Edits to an antibody Fv against a helix-turn-helix domain protein

The target was a helix-turn-helix domain protein from Bacillota: MVHQNVERIRRAKGITKTHLAKILGLSLQGYRHITCGQVRLDVERLQIIANVLDVEPGIFFDDKLTDSVIKSMNQSKTA

The starting Fv, numbered sequentially along its heavy (H:) and light (L:) chains, was: VH: QVQLVQSGAEVKKPGASVKVSCKASGYIFTSSSMHWVRQAPGQGLEWIGKIRPYNGDTHFNQKFEDRATLTVDRSTSTVYMELSSLRSEDTAVYYCAKGTFVRLDYWGQGTTVTVSS VL: DIQMTQSPSSLSASVGDRVTITCRTSGNIDGELAWYQQKPGKAPKLLIYNADNLADAVPSRFSGSGSGTDYTLTISSLQPEDFATYYCQHYDITSYTFGGGTKVEIK

Here is the predicted structure of the unmutated complex.
């Protein structure tokens, strides 16, 4: 799901939930409702998230591409 | 295996332009912005700007906004930084760097640009 | 733009010493700060992000702390390979600012 892939990439990139909530004009709990799937993630918020995470938005729609992004962030851990 | 490989050293005269390349490999090119940071001899680090490869959006340090241009070629996974109207104080090592918004994990080897009459 | 004041500009220390470097910001940055290490002739290396998160493969003797406008990098027991210049860096969506650097030299 897109909201799950947003959280996977946010976590891998080290960007806090608090930071994304702030940029979206949401409380931390408001952000959590979106990422757990209770509130729909609209396209305008997705674009803001994509810009903050510096990720082409289409990547969030593809589990394999999301996996590849996370894998590249983890390469430094295997050294 | 993320790698950022920069073009070679440049010697330029005042008033000229320089274009430095940064070829990226080992990751999805559109999944990260590319930053440019310079360091004059004996000086600290200075952020120049960034570009998002997927859409070409740029942001610059105000100091460089009038003289710096960042472009991308997605087919070769390469970012270019061009600095125009060069002065002697532009003599520096120029780095490209990628990572997350909050941390720059991977840096190129640096490109020395020397501006002298 | 947020201005960064890093102190001291240089220091001398012995292997085994506890070293503390500070970074003061012109406004509250809510922990949006990283620390980098740079050795002569090399690109900077990330040590700390989000003020206190240790980057991958960075030794545990490095730590970051602070909040608001005051941030600290600490090396608990200085090693020979730690003699380098250290930079704090504030980040925002559209702007990145480095501190002036702290050179750590062998005593």
């Amino acid at each position: 799901m897109v909201h799950q892939n947003v959280e996977r990439i946010r976590r891998a990139k080290g960007i806090t939930k608090t930071h994304l909530a702030k940029i979206l004009g949401l409380s931390l709990q408001g952000y959590r409702h979106i990422t757990c799937g209770q509130v729909r993630l609209d396209v305008e918020r997705l674009q803001i998230i994509a810009n903050v995470l510096d990720v082409e938005p289409g990547i969030f729609f593809d589990d394999k591409l999301t996996d590849s992004v996370i894998k590249s962030m983890n390469q430094s851990k295997t050294a | 295996q993320v790698q950022l490989v920069q073009s070679g050293a440049e010697v330029k005269k005042p008033g000229a332009s320089v274009k430095v390349s940064c070829k990226a490999s080992g990751y999805i090119f559109t999944s990260s912005s590319m930053h440019w940071v310079r360091q004059a001899p004996g000086q600290g680090l200075e952020w120049i700007g960034k570009i998002r490869p997927y859409n070409g959006d740029t942001h610059f340090n105000q100091k460089f906004e009038d003289r710096a241009t960042l472009t991308v070629d997605r087919s070769t996974s390469t970012v270019y930084m061009e600095l125009s109207s060069l002065r002697s104080e532009d003599t520096a090592v120029y780095y490209c760097a990628k990572g997350t918004f909050v941390r720059l994990d991977y840096w190129g080897q640096g490109t020395t640009v020397t501006v002298s009459s | 733009d947020i201005q960064m004041t890093q102190s001291p500009s240089s220091l001398s220390a012995s292997v085994g010493d506890r070293v503390t470097i500070t970074c003061r910001t012109s406004g509250n940055i809510d922990g949006e700060l990283a620390w980098y290490q740079q050795k002569p002739g090399k690109a900077p290396k990330l040590l700390i992000y989000n003020a206190d998160n240790l980057a991958d493969a960075v030794p545990s003797r490095f730590s970051g702390s602070g909040s608001g406008t005051d941030y600290t990098l600490t090396i608990s027991s200085l090693q020979p390979e730690d003699f380098a210049t250290y930079y704090c860096q504030h980040y925002d969506i559209t702007s990145y600012t480095f501190g002036g650097g702290t050179k750590v030299e062998i005593k």

All structures and effects on binding described here came from computation, and none was measured.

The first variant combined H:Ser31Trp in CDR-H1 with H:Phe101Gln in CDR-H3 and was a poorer predicted binder than the starting design. H:Ser31 had made a backbone hydrogen bond to target Lys13 and rested against Val69, while H:Phe101 had lain against target Ile15 and His19. The variant could not be placed reliably on the target. The bulky indole may have crowded the site, but the effects of the two edits could not be separated.

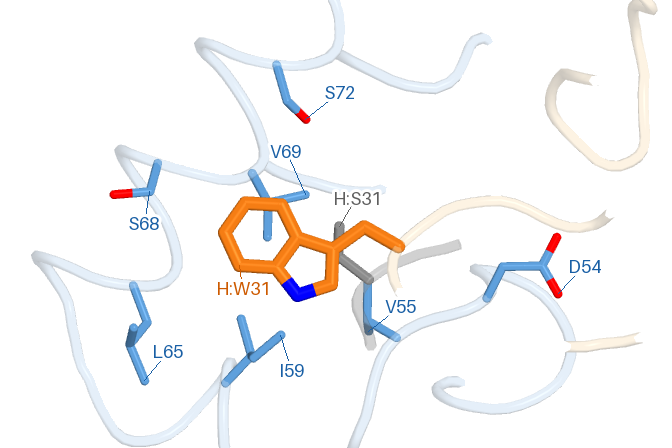
H:Ser31Trp is shown near target Leu65, Ser68 and Val69, with the old side chain gray, the new one orange and target residues blue. Only one of the repeated predictions is pictured each time, with dashes for its possible hydrogen bonds; the text goes by what most predictions agree on, which may be fewer bonds.

H:Arg52Tyr, in CDR-H2, gave a large predicted loss. The arginine had formed a salt bridge with target Asp54 and had contacted Asn51, hydrogen bonding to its backbone. No dependable model of the new complex emerged. Tyrosine is neutral and rigid, so the result suggested a need for a flexible, positively charged side chain beside target Asp54.

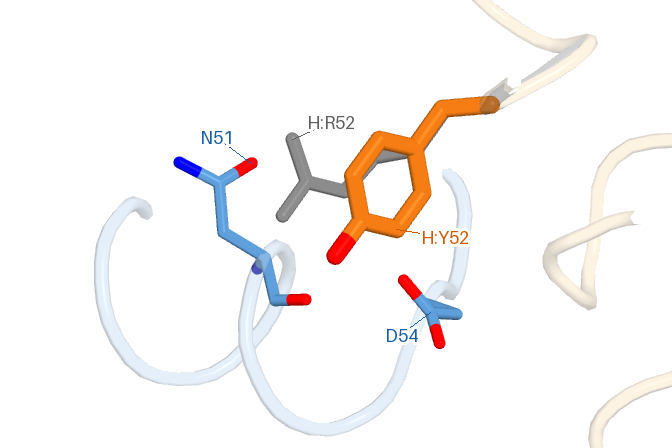
H:Arg52Tyr is overlaid on the earlier design's pose, with target Asn51 and Asp54.

H:Gly26Asn, in CDR-H1, left predicted binding about the same. The glycine had only grazed target Ser72 and Gln75, and the asparagine found no lasting partner, as might be expected at the rim of an interface. Elsewhere, H:Val102 lost its contact with target Ile15. The edit was not kept.

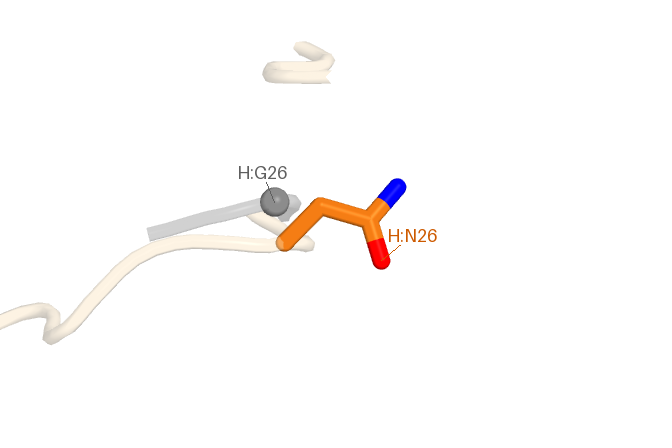
H:Gly26Asn is shown with no target residue near enough to draw.

L:Asp56Ser, in CDR-L2, was predicted to be neutral and was set aside. The aspartate had hydrogen bonded to target Ser76 and lain against Ser76 and Lys77, whereas the serine made no consistent contact. These interactions with the loop near the target's C terminus therefore appeared to contribute little.

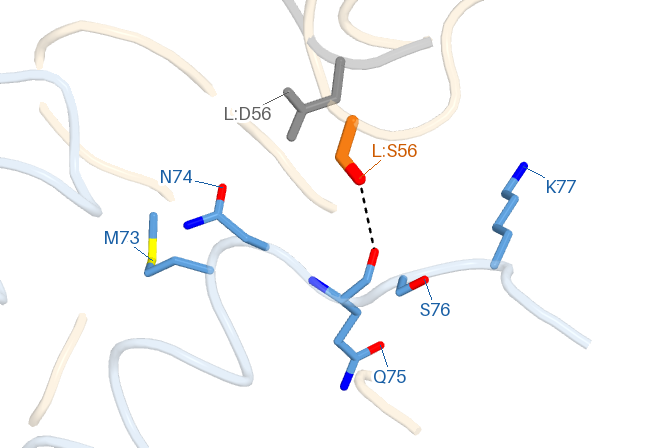
L:Asp56Ser is shown beside target residues Met73 to Lys77.

The framework edit L:Tyr49Asn made no appreciable difference to predicted affinity and was not retained. The tyrosine had rested on target Gly14, which the shorter asparagine scarcely reached, and H:Val102 also lost contact with that glycine. Close packing there seemed dispensable in this design.

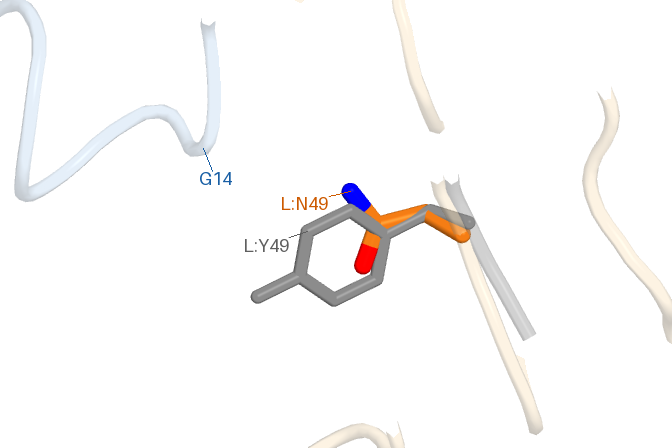
L:Tyr49Asn is shown with target Gly14.

Together, H:Tyr54Phe in CDR-H2 and L:Asn50Glu in CDR-L2 were expected to reduce affinity sharply. H:Tyr54 had hydrogen bonded to target Gln47 and Asn51 and lain along Val55, Glu56 and Pro57, while L:Asn50 had hydrogen bonded to the backbone of target Gly14. The variant's binding mode was uncertain. Phenylalanine lacks the hydroxyl, and glutamate cannot donate a hydrogen bond as asparagine can, but this pair alone did not show which change mattered.

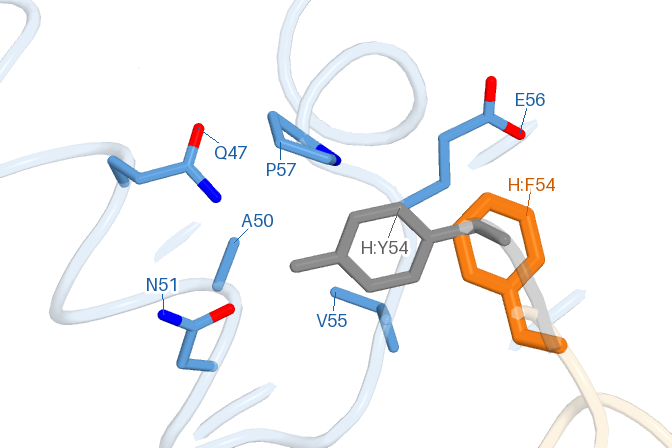
H:Tyr54Phe is shown among target Gln47, Asn51, Val55, Glu56 and Pro57.

H:Ser33Ile, in CDR-H1, produced a much poorer predicted binder. The serine had sat against target Asp54 and hydrogen bonded to it. The variant yielded no trustworthy structure, but a larger, branched hydrocarbon would remove that bond and would probably crowd the carboxylate.

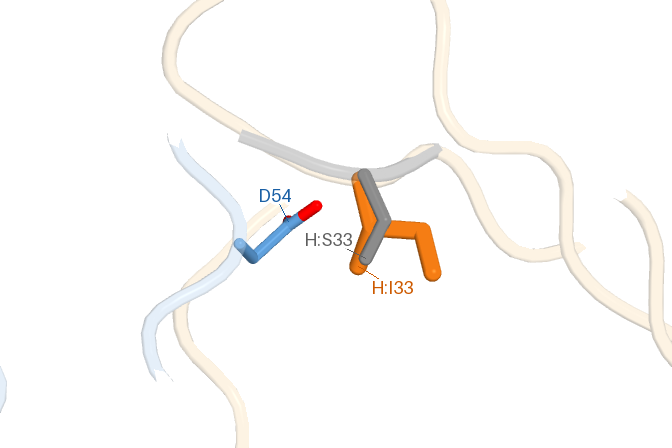
H:Ser33Ile is shown next to target Asp54.

Pairing H:Arg52Lys with L:Ile93Asp in CDR-L3 left predicted affinity essentially unchanged. The lysine preserved the salt bridge to target Asp54 and the bond to the Asn51 backbone, and it also bonded to the Asn51 side chain. L:Asp93 exchanged the isoleucine's nonpolar contacts with target Ile23 and Val52 for a hydrogen bond to His19. Farther away, H:Val2, H:Tyr106 and L:Ala57 gained contacts with target Ser72, Gln75 and Lys77, respectively. The contrast with H:Arg52Tyr supported a role for positive charge, although the two edits could have offset each other. The starting sequence remained the working design.

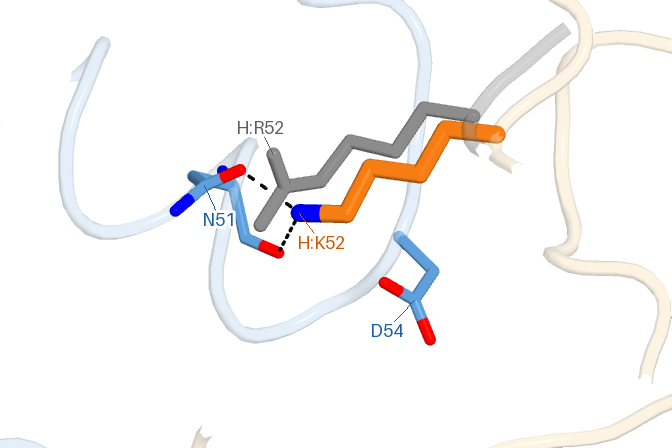
H:Arg52Lys is shown with target Asn51 and Asp54.

H:Tyr54Phe, now accompanied by L:Glu32Lys in CDR-L1, brought a predicted gain. The phenylalanine gave up the hydrogen bonds to target Gln47 and Asn51, but it stayed against Val55, Glu56 and Pro57 and added packing with Asn51 and Asp54. L:Lys32 only brushed target His19, to which the glutamate had hydrogen bonded, and H:Thr100 gained contact with target Met73. Broader ring packing may have helped, though neither edit was tested alone. Because H:Phe54 was tolerated here, L:Asn50Glu became the likelier cause of the earlier pair's loss. Both H:Tyr54Phe and L:Glu32Lys entered the working design.

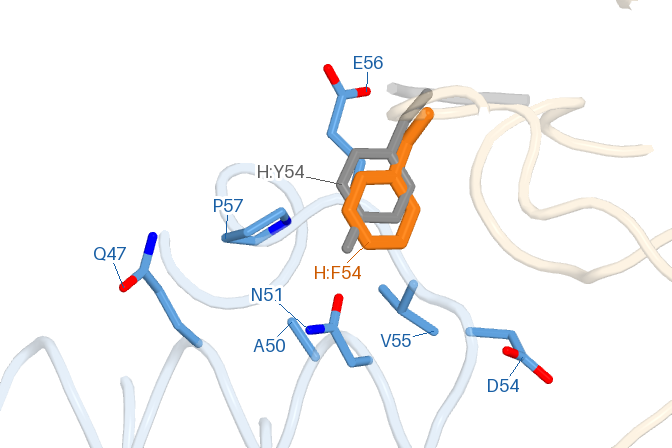
H:Tyr54Phe is shown with target Gln47, Asn51 and the stretch from Asp54 to Pro57.

With H:Asp105Asn in CDR-H3, predicted binding stayed level with the new working design. The aspartate had made no persistent contact, and the asparagine merely skimmed target Met73. H:Arg103 gained a hydrogen bond to the backbone of target Ala12, while H:Phe54 lost its packing with target Asn51 and H:Thr100 with target Met73. These shifts may have cancelled, and the edit was dropped.

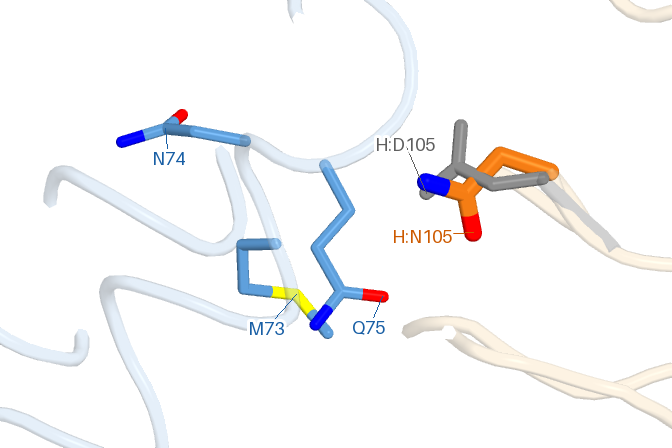
H:Asp105Asn is shown near target Met73, Asn74 and Gln75.

H:Ile28Leu, in CDR-H1, caused a large predicted loss. The isoleucine had leaned on Leu65 in a target helix, and the variant could not be positioned with confidence. The two side chains match in size and differ in branching, so shape may have mattered, but the contacts did not account for so large an effect.

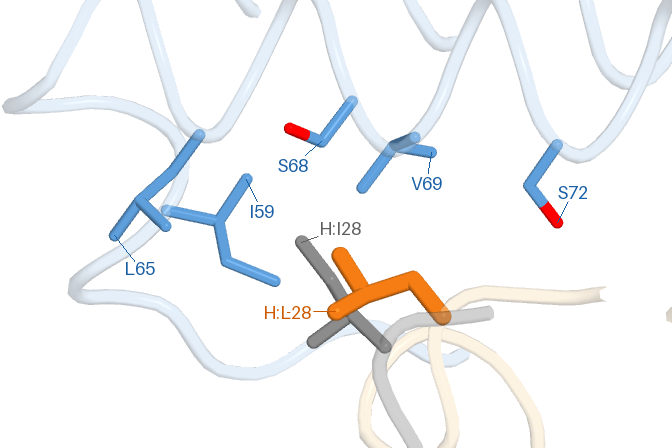
H:Ile28Leu is shown with target Ile59, Leu65, Ser68, Val69 and Ser72.

H:Arg103Gly, in CDR-H3, was expected to reduce affinity. The arginine had made only glancing contact with target Lys13, and the glycine had no stable partner. The effects spread further, however: H:Thr100 lost its hydrogen bond to the target Lys13 backbone, H:Phe101 its contact with target His19, and L:Ile93 its contact with target Ile23. The arginine may thus have supported a loop shape on which other residues depended.

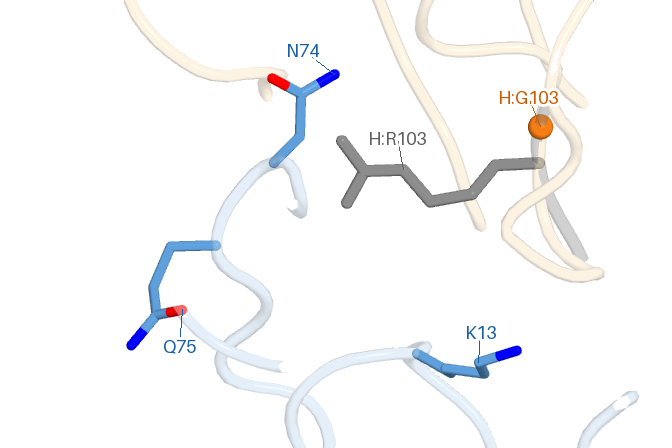
H:Arg103Gly is shown near target Lys13, Asn74 and Gln75.

The variant carrying H:Ser32Tyr in CDR-H1 and H:Arg103His was a far poorer predicted binder. H:Ser32 had hydrogen bonded to target Asp54, main chain to main chain, and H:Arg103 had lightly touched target Lys13. No reliable complex was obtained. A tyrosine might not fit where the backbones approach so closely, but replacing H:Arg103 had already been unfavorable, so either edit could have contributed.

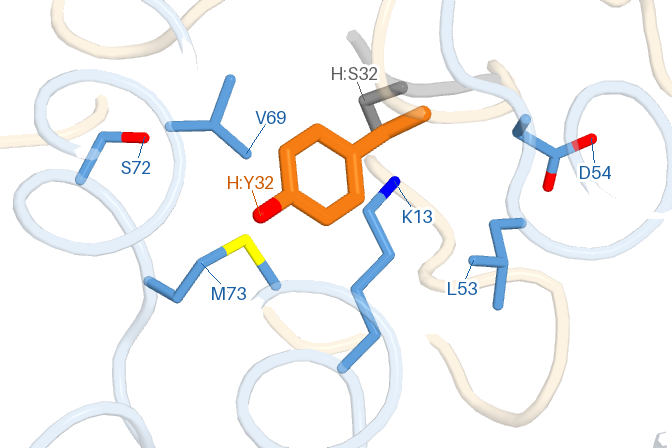
H:Ser32Tyr is overlaid on the earlier design's pose, among target Lys13, Leu53, Asp54, Val69 and Met73.

H:Phe101Gly was expected to enhance affinity and was carried forward. The ring's packing against target Ile15 and His19 disappeared, leaving only faint contacts with Lys13, Ile15 and Asp54. In exchange, H:Arg52 settled against target Asp54, H:Arg103 hydrogen bonded to the target Ala12 backbone, and L:Ile93 reached target His19. Less bulk or greater backbone freedom in CDR-H3 plausibly let the surrounding residues fit better.

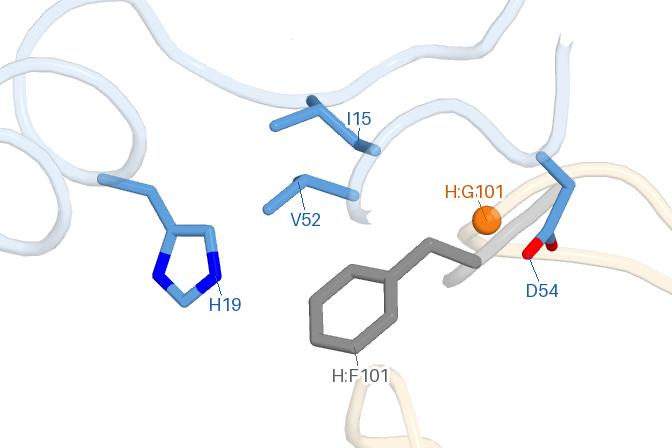
H:Phe101Gly is shown with target Ile15, His19, Val52 and Asp54.

The adjacent edit H:Thr100Gly gave a large predicted gain and joined the working design. The threonine had pressed against target Lys13 and Met73, which the glycine hardly touched. H:Asp105 now contacted target Met73 and hydrogen bonded to the Asn74 backbone, and H:Asn55 formed a hydrogen bond to target Asn51. The benefit again seemed indirect, with consecutive glycines perhaps allowing CDR-H3 to adopt a more complementary shape.

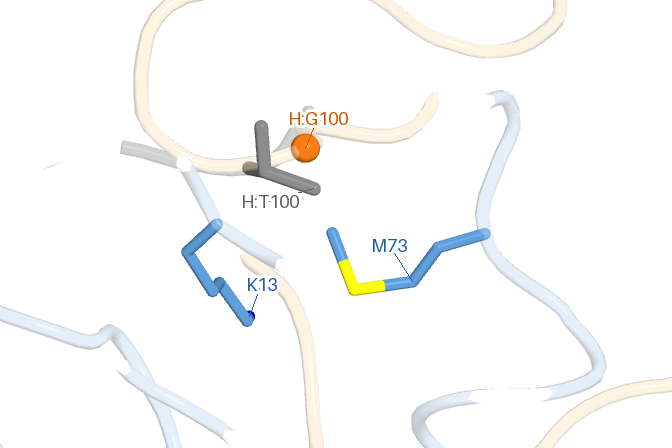
H:Thr100Gly is shown with target Lys13 and Met73.

L:Lys32His had little effect on predicted binding and was not adopted. The histidine lay against target His19, which the lysine had only brushed, but L:Tyr49 lost a hydrogen bond to the target Ser76 backbone. Closer contact with target His19 thus offered no evident net advantage.

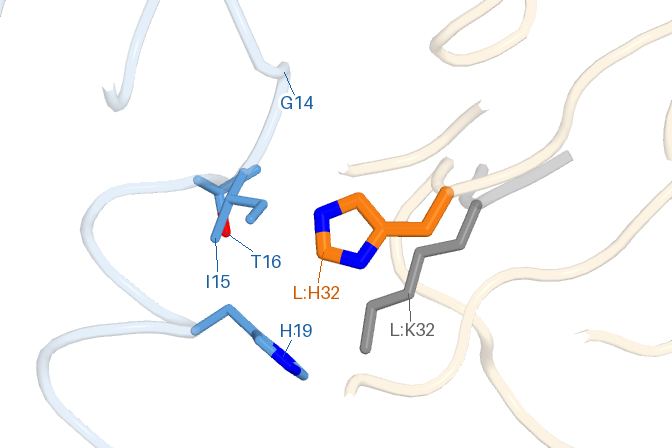
L:Lys32His is shown near target Gly14, Ile15, Thr16 and His19.

The best design overall carried H:Tyr54Phe, H:Thr100Gly, H:Phe101Gly and L:Glu32Lys, and was a far better predicted binder than the starting Fv, with a confidently modelled interface: VH: QVQLVQSGAEVKKPGASVKVSCKASGYIFTSSSMHWVRQAPGQGLEWIGKIRPFNGDTHFNQKFEDRATLTVDRSTSTVYMELSSLRSEDTAVYYCAKGGGVRLDYWGQGTTVTVSS VL: DIQMTQSPSSLSASVGDRVTITCRTSGNIDGKLAWYQQKPGKAPKLLIYNADNLADAVPSRFSGSGSGTDYTLTISSLQPEDFATYYCQHYDITSYTFGGGTKVEIK

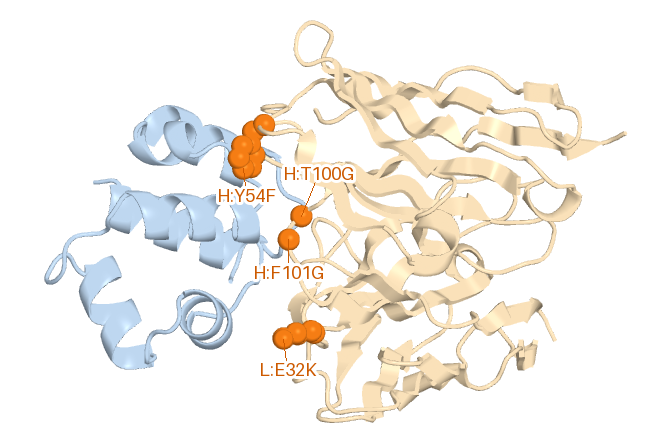
The whole final complex is shown with the target pale blue, the binder pale orange and the side chains that differ from the start as orange spheres.

The predictions favored a binder anchored on the target segment from Asn51 to Pro57. Target Asp54 was best served by positive charges at H:50 and H:52, where arginine or possibly lysine suited, and by a small hydrogen-bonding side chain at H:33. H:Thr30 and H:Ser32 paired with the target backbone, H:Arg74 formed a salt bridge with target Glu56, and an aromatic ring at H:54 covered the segment without needing a hydroxyl. Nearby, isoleucine was preferred to leucine at H:28, against target Leu65.

In CDR-H3, the predictions favored glycine at H:100 and H:101 with arginine retained at H:103. In that arrangement, H:Val102 lay on target Gly14 and Ile15, H:Arg103 bonded to the backbone of target Ala12, Lys13 and Asn74, and H:Asp105 engaged target Met73 and Asn74. Positions L:32, L:49 and L:56 tolerated the substitutions tried. The results argued against bulky neutral replacements at H:33 and H:52 and against removing the H:103 side chain. Large aromatics at H:31 or H:32 and glutamate at L:50 also appeared best avoided, though each was tested only alongside another edit.